# Reading a nanobody interface, side chain by side chain

The target is a T9SS type A sorting domain-containing protein from Bacteroides cellulosilyticus, or possibly one domain of it.

Target sequence: MYRSIDINKEGNIKIKYELKQNNDISLLLYDLEGRQLFAKSAVSQLSGHYHETIQIEKQSRGKYLLIIIVGDKKYVEKIVKF

The site spreads across several strands and a loop running from Asp31 to Gln36. The binder is a 121-residue nanobody, numbered sequentially along its chain and not by an antibody scheme.

Starting binder: QVQLVESGGRLVQTGGSLRLSCAASGDIDSDTNFGWFRQAPGKEREFVAAIIGIVDYIYYADSVAGRFTISRDNAKNTVALQMNSLKPEDTAIYYCAARPPFTNSVGFAYWGQGTQVTVSS

Modelled complex:
């Protein structure tokens, strides 16, 4: 899956991805202690280009774990907030 | 609803090893997140280790990294904490915690009663 993950200094995680075919999308975000900060349960999406934004401006600087689930495939992205 | 029962806490000498176990029952699946926390007398409860169930991703507190290992057995619904190279500062009540993913709850929702670990000099 083509995807782009970016975080600005203001604490917004910007997720861009392309679905080449229809699929279910789930998103999960965790901090360094395994606390769940964001969850989006399986959402059916048509093929196309998508943008998601997760606001973590009030969260501490450090590492975060973003999990993107596309159908049966799971993608793990490590994000650093400066 | 989830019930968690810790076991295995006891007195051990500095440098020793100990394996804690957490038996989980109720509404548990392979996607459930598990954690170990501890609380020493007069201190705040602190994070020790966690498993993010859906991807089997494991975190450790810096103070225990390299000495402790969290693991789980989904067939038996148990979570273990193998503690090696124990130090007096590891003395605490150890708590097992659990949370399903995709819930609106903040942090871990279910907690065990705790098991006492005492590390002597």
């Amino acid at each position: 899956m083509y995807r782009s993950i970016d975080i600005n200094k203001e604490g917004n995680i910007k997720i861009k991805y392309e679905l080449k075919q229809n699929n279910d999308i789930s998103l999960l975000l965790y901090d360094l202690e395994g606390r769940q900060l964001f969850a989006k349960s399986a959402v059916s999406q048509l093929s196309g280009h998508y943008h998601e934004t997760i606001q973590i401006e009030k969260q501490s600087r450090g590492k975060y774990l973003l999990i993107i689930i596309v159908g049966d495939k799971k993608y793990v992205e490590k994000i650093v907030k400066f | 609803q989830v019930q968690l029962v810790e076991s295995g806490g006891r007195l051990v000498q500095t440098g020793g090893s100990l394996r804690l176990s957490c038996a989980a029952s109720g509404d548990i699946d392979s996607d459930t997140n598990f954690g170990w926390f501890r609380q020493a007398p007069g201190k705040e409860r602190e994070f020790v280790a966690a498993i993010i169930g859906i991807v089997d991703y494991i975190y450790y507190a810096d103070s225990v990294a390299g000495r402790f290992t969290i693991s789980r057995d989904n067939a038996k619904n148990t979570v273990a904490l193998q503690m090696n190279s124990l130090k007096p500062e590891d003395t605490a009540i150890y708590y097992c915690a659990a949370r399903p993913p995709f819930t609106n709850s903040v942090g871990f929702a279910y907690w065990g009663q705790g098991t006492q670990v005492t590390v002597s000099s």

Every structure and binding effect here is computed, and none is measured. Each round makes replacements in the template, meaning the best design so far, and is judged against it.

## The CDR2 and CDR3 contacts

Where does a binder with phenylalanine in place of Tyr57 and serine in place of Thr103 land relative to the template? Result: below it, by prediction. In the template, Tyr57 lies against the target's Leu65 and Lys78 and hydrogen-bonds to that lysine, while Thr103 makes a backbone hydrogen bond with target Gln36. Phenylalanine lacks tyrosine's hydroxyl, which may matter, but the variant has no reliable pose to inspect.

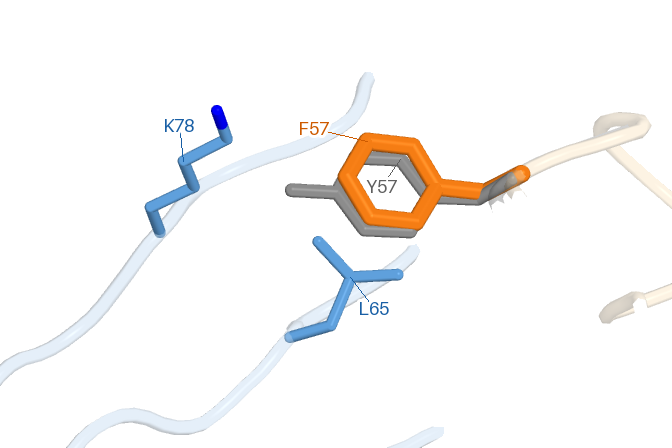
Phenylalanine in place of Tyr57 near target Leu65 and Lys78, with the old side chain gray, the new one orange and target residues blue. These views use one predicted model apiece and draw its polar contacts as dashes; a bond that most other predictions lack is treated as absent in the text.

Should glutamate in place of Pro101, with methionine in place of Phe102, bind worse than the template? Result: yes, it is predicted to. Pro101 only grazes the target's Tyr30 and Gln36, but Phe102 rests on its Ser26, Leu28, Lys40 and Ser41. The variant's placement is uncertain. Losing either the flat ring or proline's hold on the loop could be responsible.

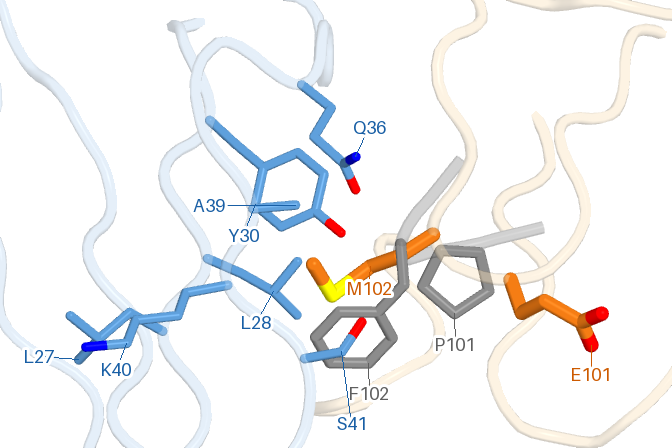
Glutamate at 101 and methionine at 102, laid onto the earlier pose near target Leu28, Tyr30 and Gln36.

Would methionine in place of Ile52 and tryptophan in place of Phe102 tighten or loosen the grip? Result: loosen it greatly, in the model. Ile52 sits against the target's Tyr30 and Gly34. Both newcomers are hydrophobic, so shape may matter more than greasiness, although no dependable pose emerges to confirm this.

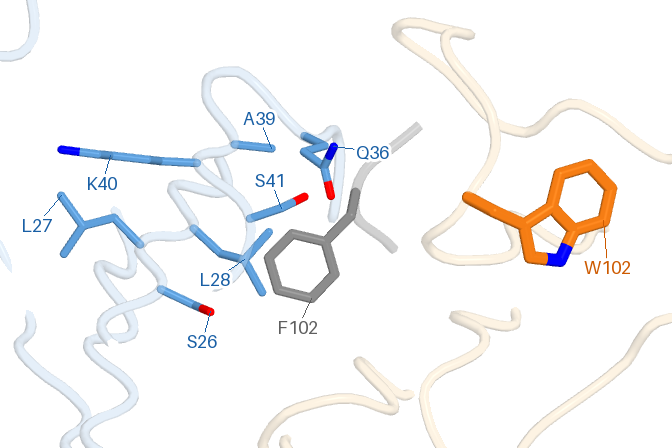
Tryptophan in place of Phe102, laid onto the earlier pose near target Ser26, Leu28, Lys40 and Ser41.

What are glutamate in place of Tyr57 and proline in place of Tyr59 likely to do to binding? Result: diminish it sharply, by prediction. Tyr59 hydrogen-bonds to the backbone of target Asp31 and touches Leu32, Gly34 and Leu65. The model cannot place the variant with confidence. Plausibly, a charge suits the target's Leu65 poorly, or proline distorts the binder's strand.

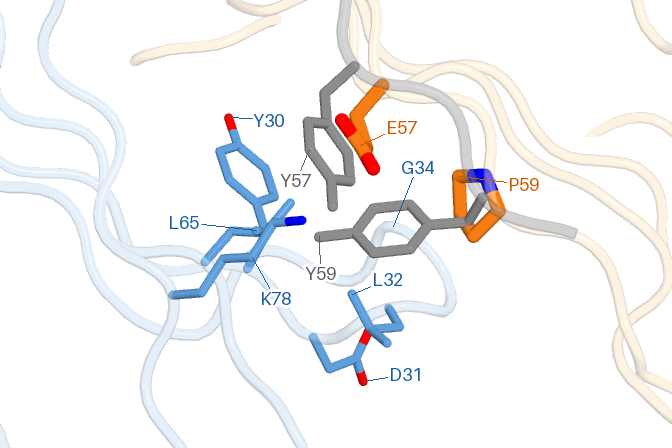
Glutamate at 57 and proline at 59, with target Asp31, Leu32, Leu65 and Lys78.

## Around the target's Arg35 and Gln36

In what direction, if any, would serine in place of the binder's Asp31 and aspartate in place of Gly107 move binding? Result: upward, as computed. Position 31 has no lasting target contact either way. Gly107 only brushes the target's Arg35, whereas Asp107 forms a salt bridge with it. That pairing of opposite charges is the likeliest explanation, though it is not tested alone and some packing shifts elsewhere. Both replacements enter the template.

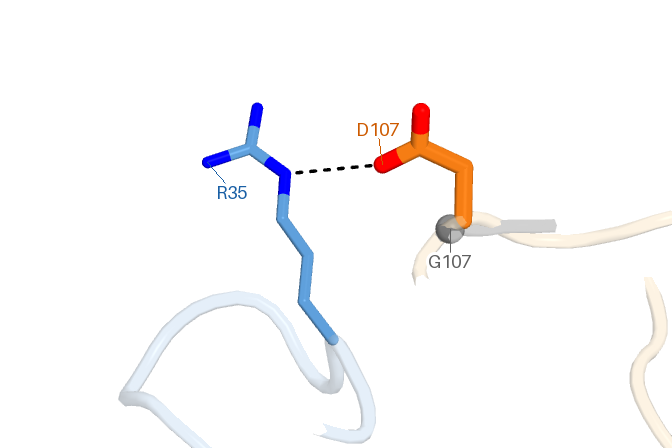
Aspartate in place of Gly107, with target Arg35.

Where does serine in place of Thr103, on its own, land relative to this new template? Result: on par in predicted binding. The hydrogen bond to target Gln36 uses the backbone and survives, so threonine's methyl group seems dispensable. Pro101 slips off target Leu28 at no evident cost, and the template stays unchanged.

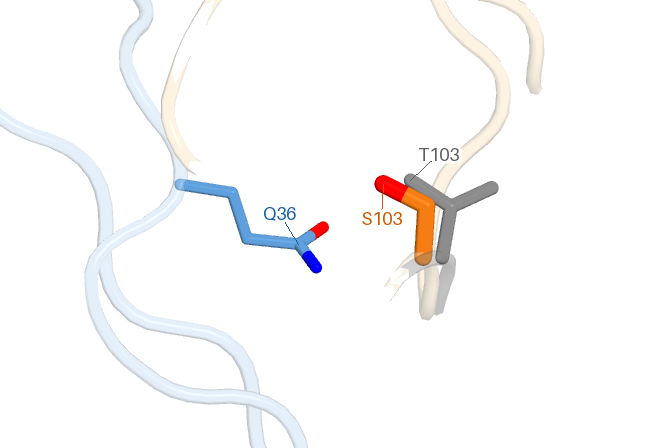
Serine in place of Thr103, with target Gln36.

Should isoleucine in place of Val55, with valine in place of Thr103, bind worse than the template? Result: yes, far worse in the prediction. Val55 nestles against the target's Ile67, Lys74 and Val76, and isoleucine loses the lysine contact. Val103 keeps its backbone bond to target Gln36, but Phe102 loses its own. Crowding at 55 or the missing hydroxyl at 103 could each contribute.

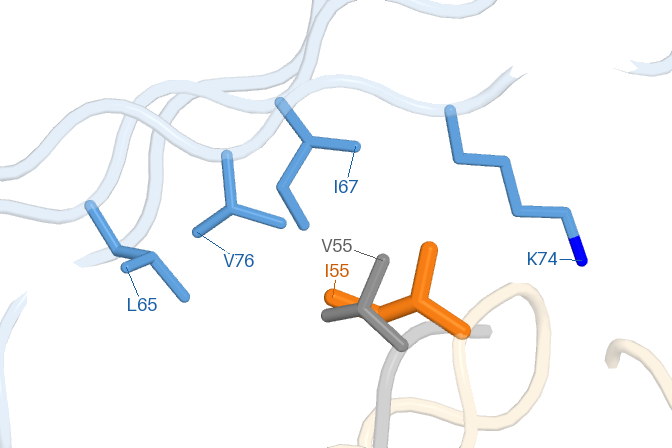
Isoleucine in place of Val55, with target Ile67, Lys74 and Val76.

Would lysine in place of Pro100 and serine in place of Thr103 tighten or loosen the grip? Result: tighten it, the model says. Serine keeps the backbone bond to target Gln36 and was neutral alone, which points toward the lysine. Yet Lys100 merely skims Gln36, where proline had no stable contact, so the contacts do not explain the gain. Both replacements are carried forward.

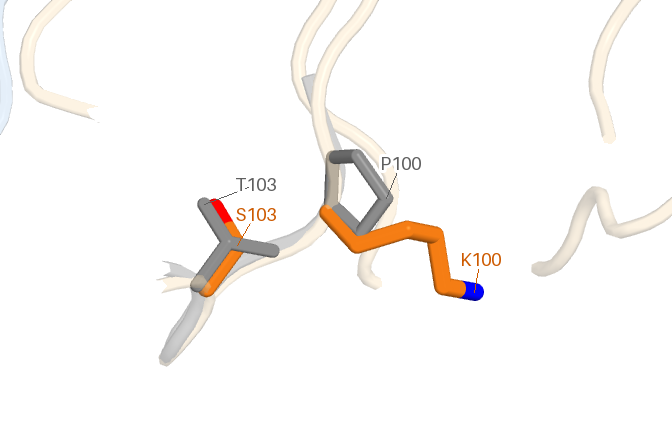
Lysine at 100 and serine at 103, with no target residue near enough to draw.

What are threonine in place of Ser103 and arginine in place of Val106 likely to do to binding? Result: next to nothing, by prediction. Position 103 keeps its bond to target Gln36. Like valine, Arg106 lies against target Arg35 and pairs backbone to backbone with Gln36. It also reaches the target's Leu37 and hydrogen-bonds to its Gln59, but brings positive charge close to Arg35. These effects may cancel, and the template stands.

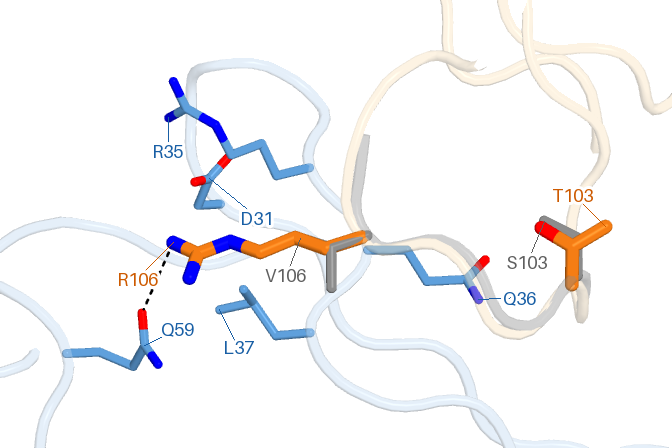
Arginine at 106 and threonine at 103, with target Arg35, Gln36, Leu37 and Gln59.

In what direction, if any, would threonine in place of Arg99 and leucine in place of Phe102 move binding? Result: steeply downward, as modelled. Arg99 lies along target Gln36 and hydrogen-bonds to it, while the shorter threonine makes no lasting contact. Leucine gives up phenylalanine's broad footprint and only grazes target Gln36 and Ser41. With both contacts weakened, neither replacement can take all the blame.

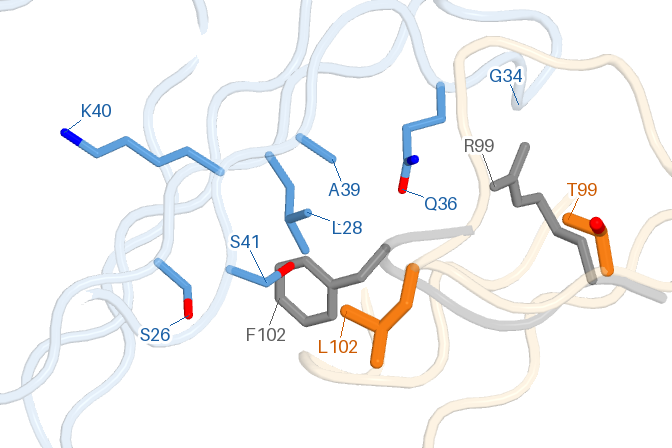
Threonine at 99 and leucine at 102, with target Ser26, Leu28, Gln36 and Ser41.

Where does a binder with lysine in place of Arg99 and asparagine in place of Ser105 land? Result: level with the template in the computation. Lysine loses the hydrogen bond to target Gln36 but still lies against it, and position 105 stays at the fringe. A long, positive side chain at 99 may suffice without that bond. Neither replacement is kept.

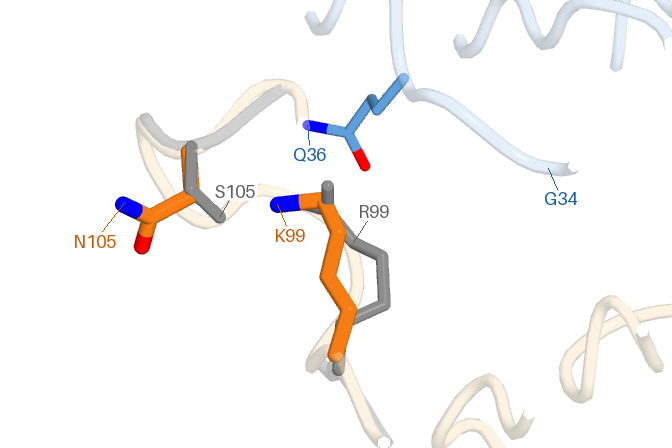
Lysine at 99 and asparagine at 105, with target Gly34 and Gln36.

Should histidine in place of Phe102, with arginine in place of Ser105, bind worse than the template? Result: yes, much worse is expected. The smaller, more polar ring holds none of phenylalanine's contacts, while position 105 still only brushes target Gln36. The binder's Arg99 also leaves Gln36, and its Asn33 loses a hydrogen bond to target Tyr30. Histidine is the likelier cause, though it is not isolated.

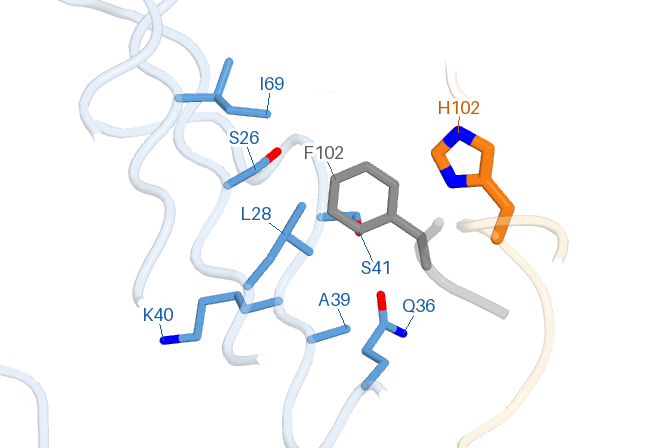
Histidine in place of Phe102, with target Ser26, Leu28, Lys40 and Ser41.

## The target loop and its neighboring strands

Would valine in place of Tyr59 and leucine in place of Phe108 tighten or loosen the grip? Result: loosen it a great deal, by prediction. Valine keeps target Leu32 but loses Leu65 and the bond to the Asp31 backbone. Leu108 lacks phenylalanine's contact with target Gly34. The binder's Asn33 and Arg99 shift toward that glycine and lose their earlier hydrogen bonds, suggesting that the smaller side chains let the interface resettle unfavorably.

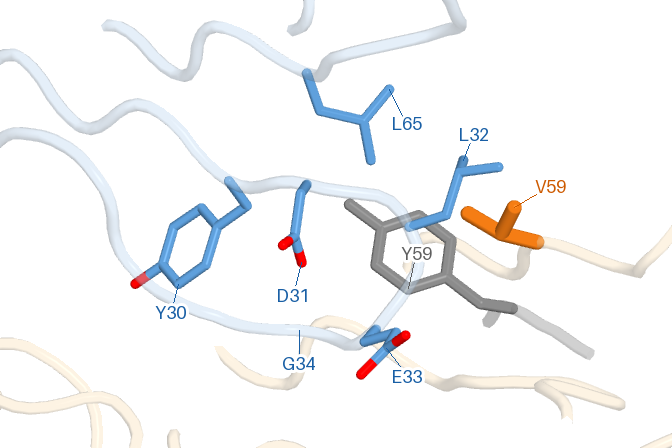
Valine in place of Tyr59, with target Asp31, Leu32, Gly34 and Leu65.

What are aspartate in place of Ser103 and tyrosine in place of Val106 likely to do to binding? Result: diminish it, in the model. Both keep their backbone bonds to target Gln36, and tyrosine adds contact with target Leu37 and a hydrogen bond to target Asp31. However, Arg99 loses its bond to Gln36, and Phe102 trades target Lys40 for Ala39. The added contacts apparently do not repay the disturbance.

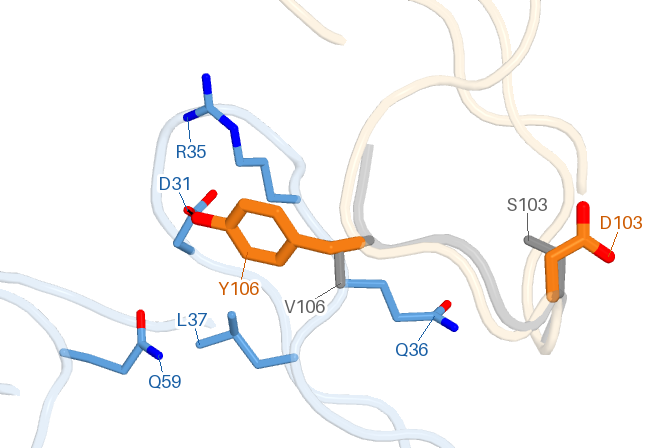
Aspartate at 103 and tyrosine at 106, with target Asp31, Arg35, Gln36 and Leu37.

In what direction, if any, would phenylalanine in place of Tyr57 and aspartate in place of Ser105 move binding? Result: downward, as computed. Either ring rests on target Leu65 and Lys78, and this template already lacks the hydrogen bond to that lysine. Asp105 loses a faint touch on target Gln36, and Tyr59 shifts off Leu65. Phe57 has now appeared in two weaker predictions, but the contacts offer no clear cause.

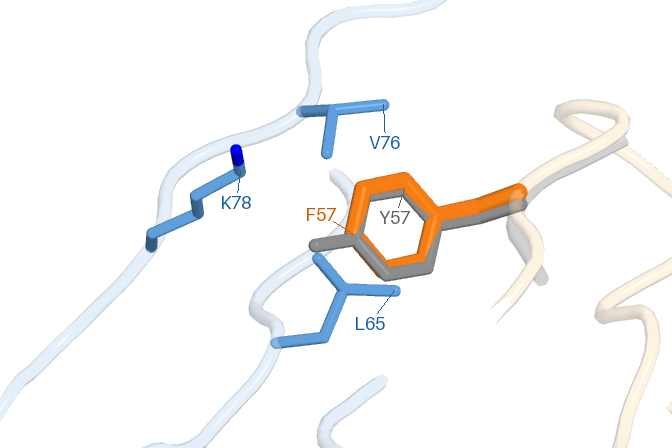
Phenylalanine in place of Tyr57, with target Leu65, Val76 and Lys78.

Where does methionine in place of Tyr59 land relative to the template? Result: above it, by prediction. Methionine keeps only target Leu32, giving up Leu65 and the hydrogen bond to the Asp31 backbone, so the contacts do not account for the gain. Valine kept the same contact in a variant that fared badly, but Phe108 changed there too. Perhaps a long, flexible chain fits this spot more comfortably. Met59 joins the template.

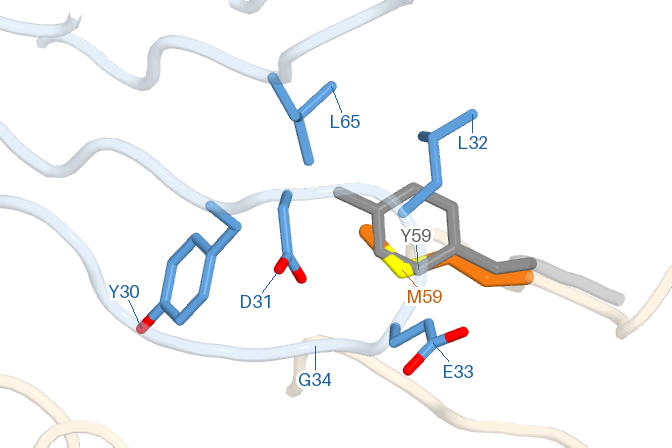
Methionine in place of Tyr59, with target Asp31, Leu32 and Leu65.

Should serine in place of the binder's Asp29, with tyrosine in place of Met59, bind worse than the template? Result: yes, far worse as modelled. Position 29 has no lasting target contact in either form. Tyrosine regains the bond to the target's Asp31 backbone and touches Leu32 and Gly34. The drop agrees with a preference for methionine, though Ser29 may contribute indirectly.

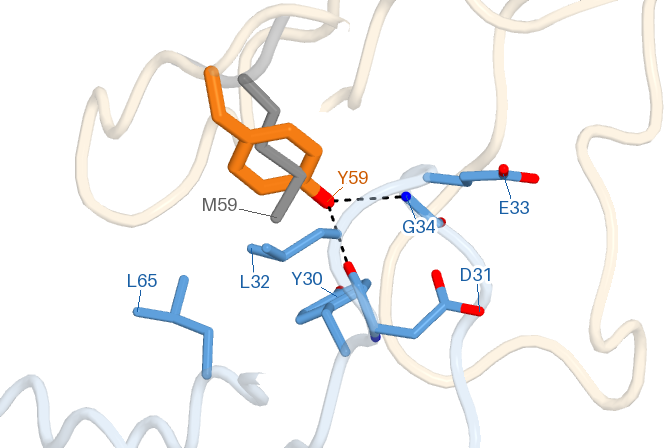
Tyrosine in place of Met59, with target Asp31, Leu32 and Gly34.

Would isoleucine in place of Val55 and asparagine in place of Phe102 tighten or loosen the grip? Result: loosen it severely, the prediction says. This time isoleucine retains target Ile67, Lys74 and Val76. The small, polar asparagine loses phenylalanine's contacts with target Ser26 and Leu28 and its backbone bond to Gln36. That is the more visible damage, but Ile55 has accompanied a large drop before and cannot be cleared.

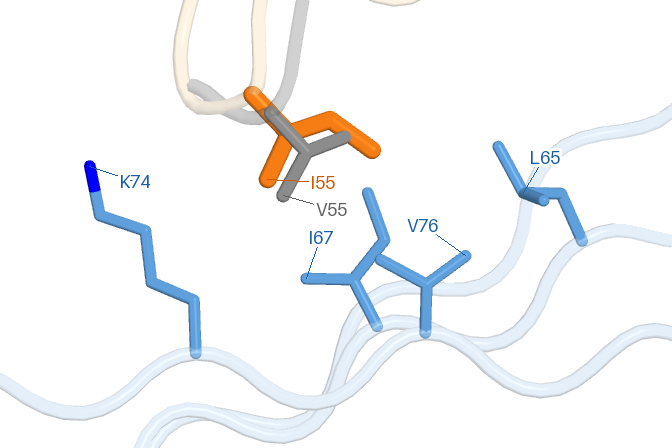
Isoleucine in place of Val55, with target Ile67, Lys74 and Val76.

## The interface as a whole

The best design carries Ser31, Met59, Lys100, Ser103 and Asp107. It is predicted to bind far better than the starting nanobody, with a confidently modelled interface.

Final binder: QVQLVESGGRLVQTGGSLRLSCAASGDIDSSTNFGWFRQAPGKEREFVAAIIGIVDYIMYADSVAGRFTISRDNAKNTVALQMNSLKPEDTAIYYCAARKPFSNSVDFAYWGQGTQVTVSS

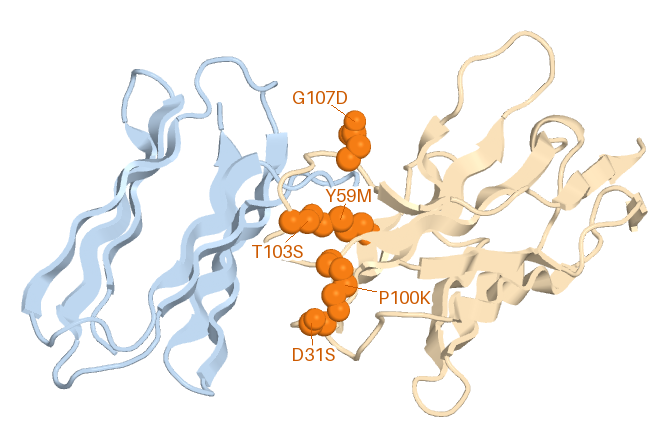
The final complex, with the target pale blue, the binder pale orange and side chains that differ from the start as orange spheres.

What, then, does this target want? In CDR3, the predictions favor phenylalanine at 102 over target Ser26 and Leu28, aspartate at 107 opposite target Arg35, and arginine or lysine at 99 along target Gln36. Positions 102, 103 and 106 hold Gln36 through backbone hydrogen bonds, with serine or threonine serving at 103. Lysine at 100 seems helpful for unclear reasons, and Phe108 covers target Gly34.

In CDR2, they favor hydrophobic side chains of fitting shape: Ile52 on target Tyr30, Ile54 on Ile69, Val55 among Ile67, Lys74 and Val76, Tyr57 on Leu65 and Lys78, and Met59 on Leu32. The binder's Asn33 and Phe47, never varied, meet target Tyr30 and Glu33 respectively.

The predictions argue most consistently against replacing Phe102, and also against enlarging Val55, altering Tyr57, or putting proline or valine at 59, although all of these were tried alongside other replacements. They also discourage choosing a residue simply for its extra contacts, since those bring no computed gain at 106, and methionine does better at 59 with fewer.